# Nanobody design review: an MmcQ-like protein

This site on an MmcQ-like protein from Bacteroidota mixes exposed hydrophobic side chains with many acidic ones. A binder has to cover the greasy patches while leaving the nearby carboxylates either in water or paired with a suitable partner. All structures and effects here come from a structural model, so they are plausible predictions that remain untested.

Target sequence: MADIIQIQELCLSLPGVEECFPFDETTLVFKVSGKMFALIPLEKDPQMMVKCDPDLAEEWRLRFEEVEPAFHMNKKHWNSVILGGTLSWERVEKMLLHSYYLVVQGLPKRLRCTLTLPDSLADYAHPQL

Starting nanobody: QVQLQESGGGLVQPGGSLRLSCAASGFTLDSGVLSWVRQAPGEGREWVSWISAKNDSTYYADSVKGRFTIARDNVKNTLYLLMDSLKSDDTAVYYCAKMEKGPGGGVRTYWGQGTQVTVSS

Here is the predicted structure of the unmutated complex.
């Protein structure tokens, strides 16, 4: 079962990541170089909202009951991933790292070059779930 | 100056009950997210339960749902975890925590020292 602490620890282990409460006192947000890649609404059942390639988002919503369009975010690019169900940690981890990858790839080169990124990060462009 | 202090742990038989308390000093439990986190030997930490100070919304991990109840008492400035129908798998150190918005919008997390719960098999 995926645990919010595991998600928090993974996020904070990634290069350039900071956690904050930018919207309210209960929505925990992880940013890389100032850009959001994961959100955890601590007032709701355990879930994470993560960025996703639009084609993969549509695929994952069909394959996994736990994956839904993000309610308060751009639904084309963001998924809500419900935790505490049948999704393995490995699948949750890959979805999270996919989001980090996408956001890092969208950074200006000057910001991306300040990050010491693992060579394996490119594996999460099209993760095998 | 700012402290969370857990108490109420101990040795209990399977099926038994315990009440954990977390007393806050130097700040209040009227904001942020208040939680209980446990860690069994050799394992990672698990969020057991939380309560939002804003609206008293609660969460329970599936492993404890229906058996544990989180509550807070703003008069006593204390967070509680009421544990019923305890199982050997509940054996762990239990920590209380408070997450809140800090200066500049960052996250500030306060942790207690932990209290041991042991359920004999």
């Amino acid at each position: 079962m995926a645990d919010i602490i595991q998600i928090q620890e993974l996020c904070l282990s990634l290069p350039g990541v900071e956690e904050c409460f930018p919207f309210d006192e209960t929505t925990l947000v992880f940013k890389v170089s100032g850009k959001m890649f994961a959100l955890i609404p601590l007032e709701k059942d355990p879930q994470m909202m993560v960025k996703c390639d639009p084609d993969l988002a549509e695929e994952w919503r069909l394959r996994f009951e736990e994956v839904e369009p993000a309610f308060h975010m751009n639904k084309k690019h963001w998924n809500s991933v419900i935790l505490g169900g049948t999704l393995s940690w490995e699948r949750v981890e890959k979805m999270l790292l996919h989001s980090y990858y996408l956001v890092v790839q969208g950074l200006p080169k000057r910001l991306r070059c300040t990050l010491t990124l693992p060579d394996s990060l490119a594996d999460y462009a099209h993760p095998q779930l | 100056q700012v402290q969370l202090q857990e108490s109420g742990g101990g040795l209990v038989q399977p099926g038994g009950s315990l009440r954990l308390s977390c007393a806050a000093s130097g700040f209040t439990l009227d904001s942020g997210v208040l939680s209980w986190v446990r860690q069994a030997p050799g394992e990672g930490r698990e969020w057991v339960s939380w309560i939002s100070a804003k609206n008293d919304s609660t969460y329970y991990a599936d492993s404890v749902k229906g058996r544990f109840t989180i509550a807070r008492d703003n008069v006593k400035n204390t967070l509680y975890l009421l544990m019923d129908s305890l199982k050997s798998d509940d054996t762990a150190v239990y920590y209380c925590a408070k997450m809140e918005k800090g200066p500049g919008g960052g996250v500030r997390t306060y942790w207690g020292q932990g209290t041991q719960v042991t359920v004999s098999s």

Numbering is sequential along each chain, with no antibody scheme, and residues belong to the binder unless marked as the target's. At the start, the framework meets the target helix bearing I4, I5 and E9, CDR2 covers the target loop from L42 to P46, and CDR3 lies along target E19 to F21. Each variant is compared with the reference, the best design so far.

## CDR3 and the aromatics of CDR2

Y59F with V107K gives a poorer predicted binder. In the reference, Y59 rests on target D45, and V107 on target E19, C20, F21 and L28. Lysine may be costly to bury there despite the neighbouring acid, but the variant has no reliable pose and the edits cannot be separated.

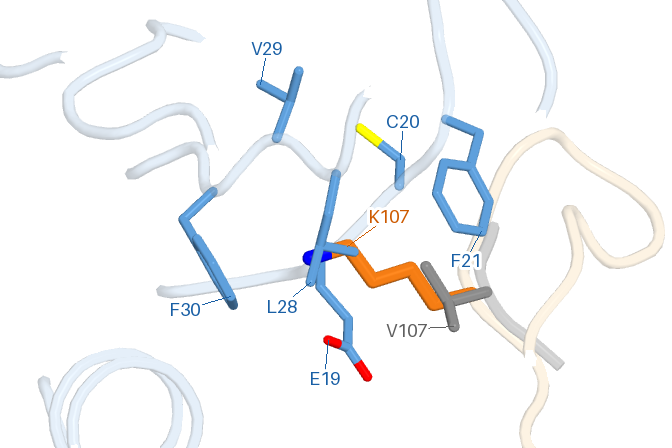
V107K overlaid on the reference pose near target E19, C20, F21 and L28, with the old side chain gray, the new one orange and target residues blue. Throughout, dashed lines are the polar contacts of just the one model drawn; the discussion ignores those that don't recur across predictions.

For K101M with V107Y, the predicted effect is negative. Methionine cannot supply the hydrogen bond from K101 to the backbone of target F21, and tyrosine may crowd the space that valine fills. Both explanations are inferences, since the model cannot place this variant with confidence.

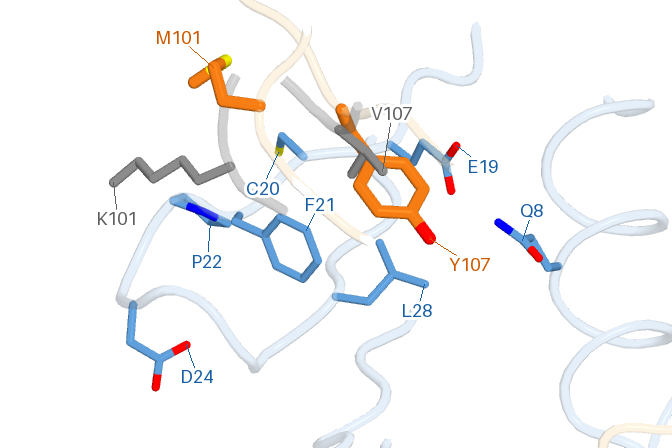
V107Y and K101M overlaid on the reference pose near target E19, F21 and L28.

W50F alone makes a poorer predicted binder. W50 lies against target I4, L42 and P46 and hydrogen-bonds to the backbone of target L42. Phenylalanine is smaller and lacks the indole NH, which may be why no dependable pose emerges in this background.

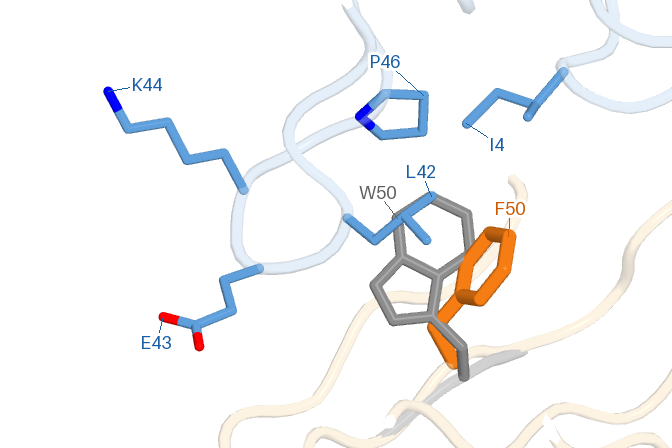
W50F overlaid on the reference pose near target I4, L42 and P46.

## Around target E43 and along the target strand

S52L has a large positive predicted effect and becomes the reference. Serine hydrogen-bonds to target E43, whereas leucine gives up that bond and spans target T26 and E43. Covering the carbon atoms of these polar residues appears to be worth more than the exposed hydrogen bond. Elsewhere, D62 gains contact with target G84, while V33 leaves target T26 and M99 leaves target L42.

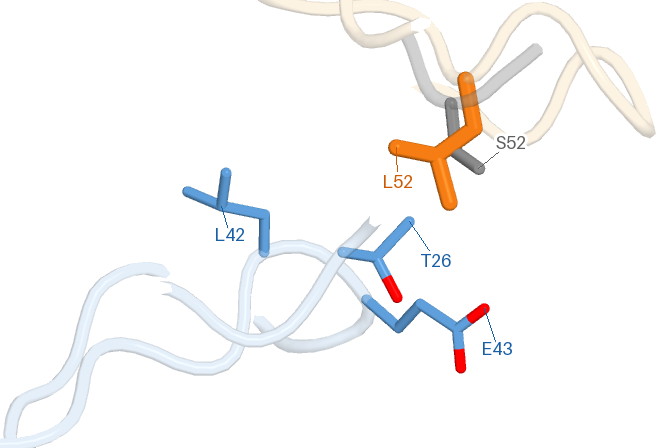
S52L beside target T26, L42 and E43.

G105M, G106R and T109H together yield a better predicted binder, and all are carried forward. M105 keeps the main-chain hydrogen bond to target F21 and adds packing on target P22. R106 forms a salt bridge with target E18 where glycine only grazed the strand, and H109 hydrogen-bonds to target E19 where threonine had no consistent partner. Each addition suits this acidic edge or the proline beside it, though none can be credited alone.

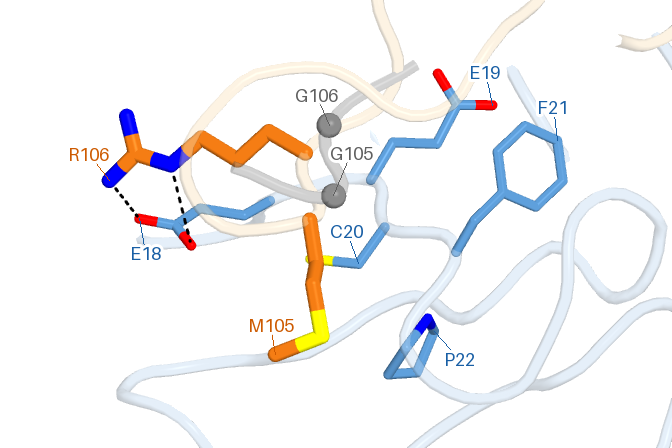
G105M and G106R along target E18 to P22.

With G32E and V107F, the predicted effect is strongly negative. G32 sits just beside target E25, so glutamate could bring like charges together. V107 fits against target E19, C20 and F21 and pairs its backbone with that of target E19, an arrangement a bulky ring might disrupt. No trustworthy pose is available to check either idea.

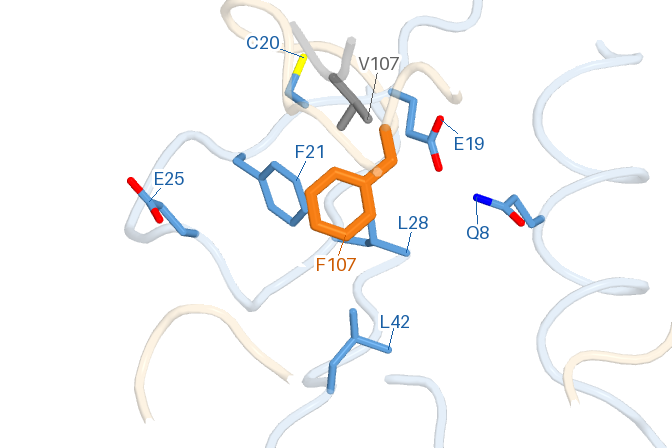
V107F overlaid on the reference pose near target E19, C20 and F21.

Combining K54N, M105V and R106Y produces a poorer predicted binder. V105 preserves the backbone bond to target F21, but N54 loses lysine's packing on target T26 and salt bridge to target E43. Y106 replaces the salt bridge to target E18 with a hydrogen bond. Removing positive charge from an acidic site is a plausible cause.

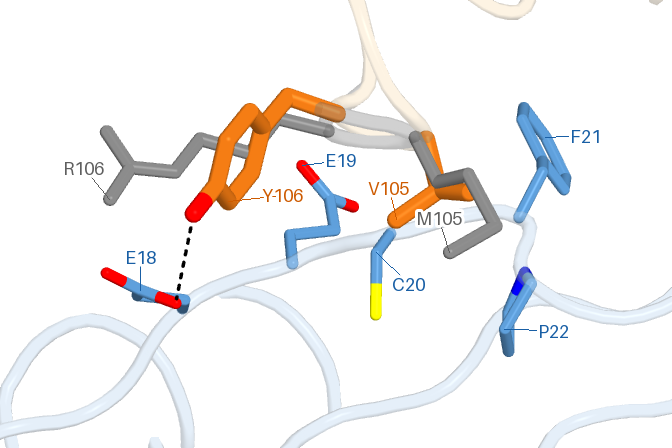
M105V and R106Y along target E18 to P22.

The predicted effect of L52N with M105G is negative. N52 hydrogen-bonds to target E43 but gives up leucine's packing across target T26, L42 and E43, and K54 loses its hold on the same patch. G105 keeps its backbone bond without covering target P22. A new hydrogen bond from S57 to target E43 apparently cannot offset these losses.

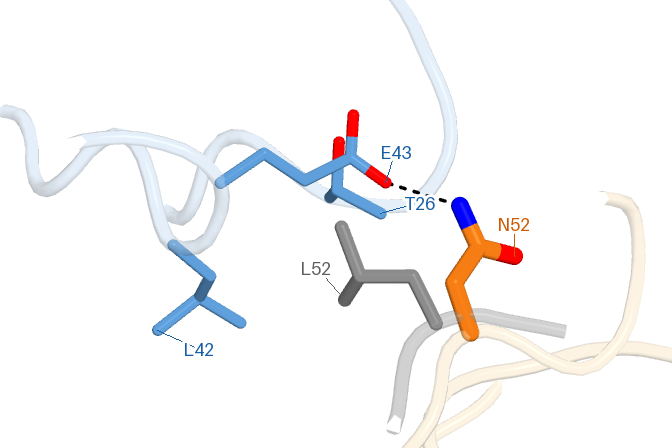
L52N beside target T26, L42 and E43.

Pairing L52N with K101S gives a far poorer predicted binder. N52 again trades packing for a hydrogen bond, and K54 again disengages. S101 stays on target F21 and adds packing and a backbone hydrogen bond to target E25. The losses centre on CDR2, but the contacts do not explain the size of the drop.

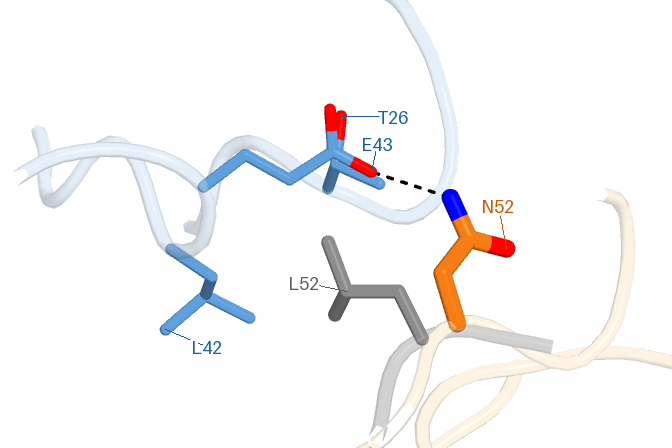
L52N, in the variant with K101S, near target T26, L42 and E43.

## The hydrophobic centre: target F21, L28 and L42

W50F, made on the present reference, leaves predicted binding about the same. F50 retains contact with target L42 while losing the hydrogen bond and the contact with target I4. The same edit hurts the starting design, so the contacts added since may make the indole dispensable. The reference keeps W50.

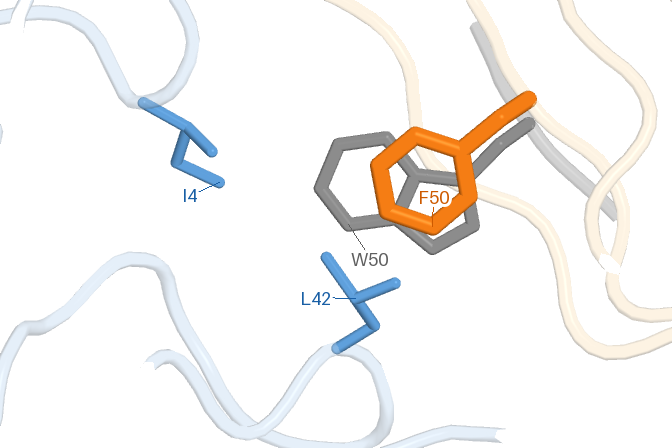
W50F beside target I4 and L42.

M99W has a negative predicted effect. Methionine nestles against target F21 and L28, whereas tryptophan touches target Q8 instead. A flexible chain probably reaches this hydrophobic patch in a way that a broad, rigid ring cannot.

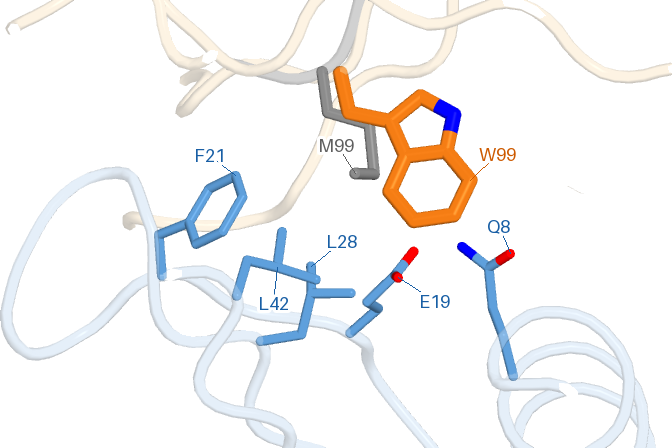
M99W among target Q8, F21 and L28.

G32M plus M99P makes a much poorer predicted binder. Proline lacks the reach of M99 toward target F21 and L28 and may distort the base of CDR3, while M32 adds bulk near target E25. The model finds no convincing pose, so the cause remains open.

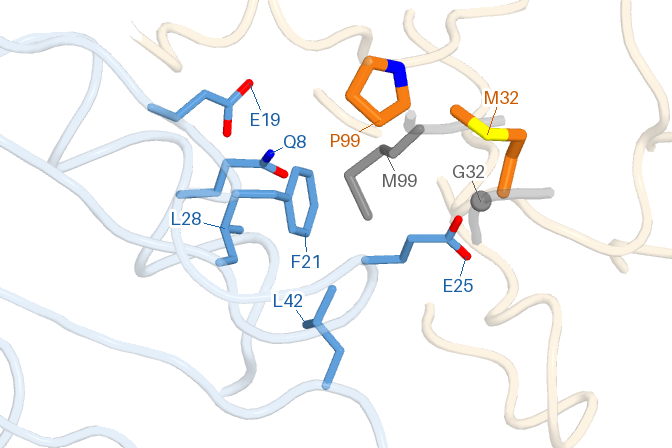
M99P and G32M with target F21, E25 and L28.

For L52I, N55R and Y59S together, the predicted effect is negative. I52 touches the same residues as leucine. R55 gains packing on target T26 and a salt bridge to target E43, but K54 loses those very contacts, and S59 gives up tyrosine's packing on target P46. The result looks like an exchange of cations with a net loss of packing.

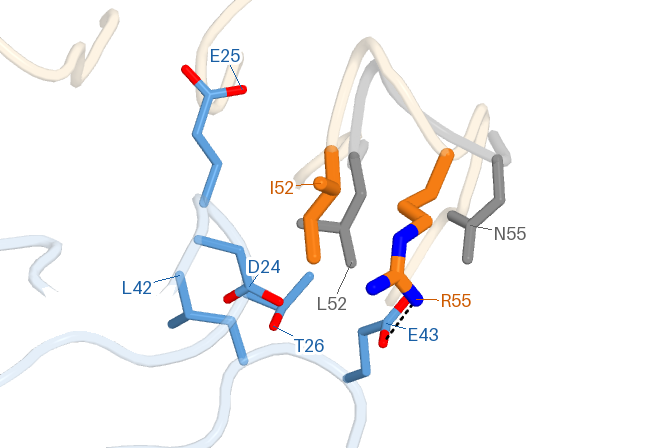
L52I and N55R near target T26, L42 and E43.

S31Q, M99F and K101W result in a far poorer predicted binder. In the reference, S31 only brushes target E25, while M99 and K101 both lean on target F21. New aromatic rings might compete for that space, although the variant's placement is too uncertain to tell.

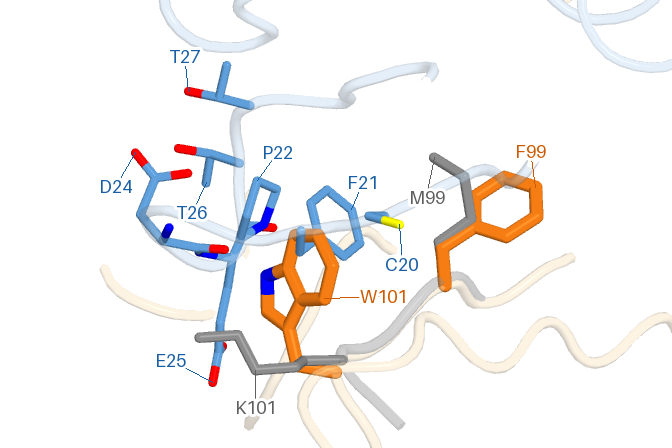
K101W and M99F overlaid on the reference pose near target F21, P22 and E25.

A large negative predicted effect follows from W50F, E100M and V107Y. The binder shifts: Y107 leaves the target strand for target D3, I4 and I5, and F50 moves to target L12. Position 100, already marginal, has no lasting contact. Since W50F alone is tolerated on this reference, suspicion falls on the other edits or the combination, particularly the ring at 107.

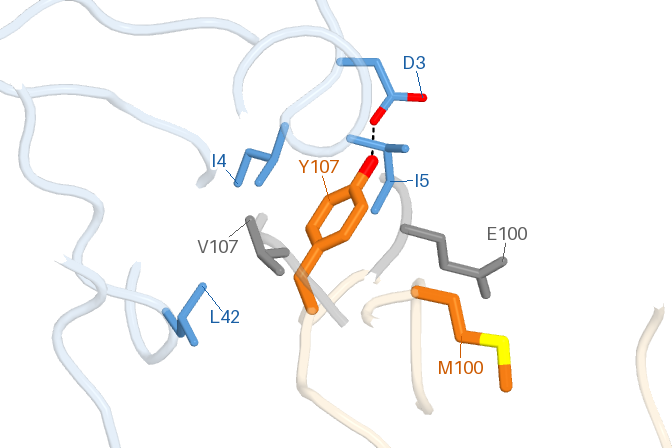
V107Y and E100M near target D3, I4 and I5, with the reference binder overlaid on the new pose.

## The target loops bearing P22 and P46

L52P with M105N is about neutral for predicted binding, and the reference stays. P52 still covers target T26 and E43, while N105 keeps the backbone bond to target F21 and packing on target P22. K54 loses its contacts, but gains by V33, W47 and W50 may compensate.

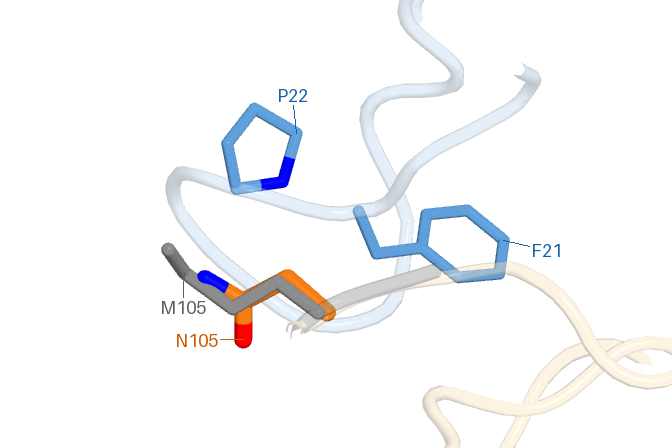
M105N beside target F21 and P22.

Y59I with K101S gives a better predicted binder and becomes the reference. Tyrosine touches target P46, whereas isoleucine also lies along target E43 and K44. S101 retains target F21 and adds packing and a backbone hydrogen bond to target E25, and K54 gains a salt bridge to target D24. K101S also appears in a far poorer variant with L52N, so its own contribution is unresolved.

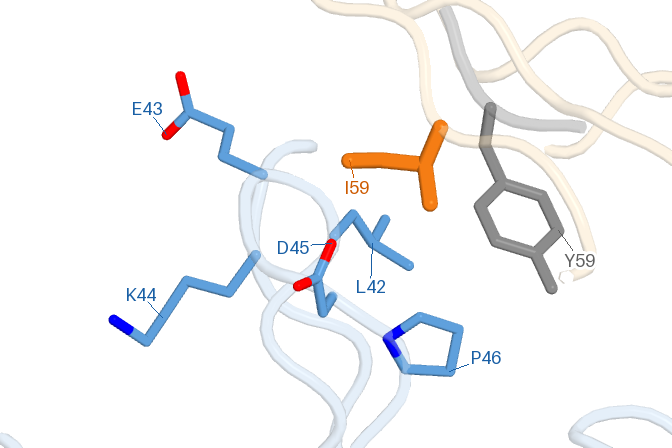
Y59I along target L42 to P46.

The predicted effect of W50Y, L52D and E100I is strongly negative. Y50 keeps only its packing on target L42, and I100 remains peripheral. D52 touches just target T26 and brings negative charge near target E43, probably an unfavourable pairing. G32, K54 and N55 also lose their polar links to target E25, D24 and E43, respectively.

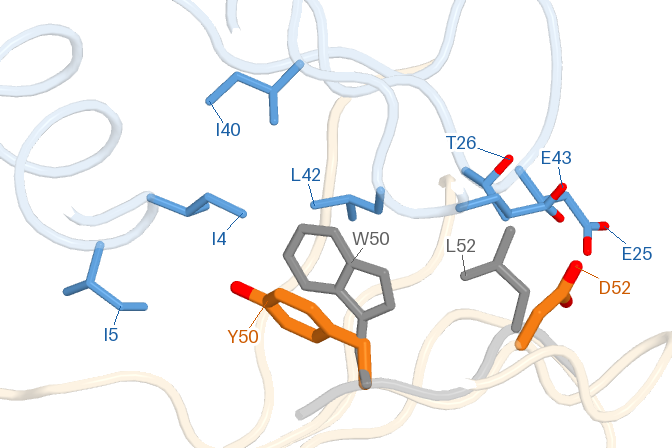
W50Y and L52D near target I4, T26, L42 and E43.

## The whole interface

The best design carries S52L, Y59I, K101S, G105M, G106R and T109H. It is a far better predicted binder than the start, with a confidently modelled interface.

Final sequence: QVQLQESGGGLVQPGGSLRLSCAASGFTLDSGVLSWVRQAPGEGREWVSWILAKNDSTIYADSVKGRFTIARDNVKNTLYLLMDSLKSDDTAVYYCAKMESGPGMRVRHYWGQGTQVTVSS

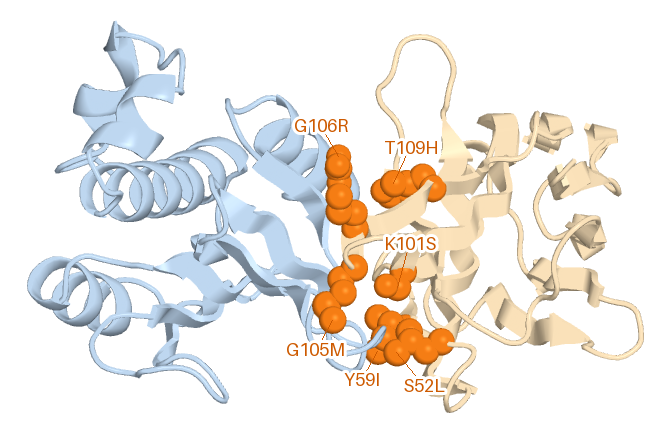
The final complex, with the target pale blue, the binder pale orange and side chains that differ from the start as orange spheres.

The predictions favour moderately sized nonpolar side chains across the centre: leucine at 52 over target T26, L42 and E43, methionine at 99 against target F21 and L28, and valine at 107 along the target strand. Only the first two are supported by single edits. W50 covers target I4 and L42, with phenylalanine tolerated in one improved background. The unedited framework residues V37, R45 and W47 hold the target helix.

Around the rim, grouped edits favour packing from I59 and M105, backbone hydrogen bonds from positions 101 and 105, and basic or polar partners for the target's acids at K54, N55, R106 and H109. The predictions argue against serine, asparagine or aspartate at 52, aromatics or proline at 99, and aromatics or lysine at 107. More tentatively, they favour keeping glycine at 32 and preserving the positive charges at 54 and 106.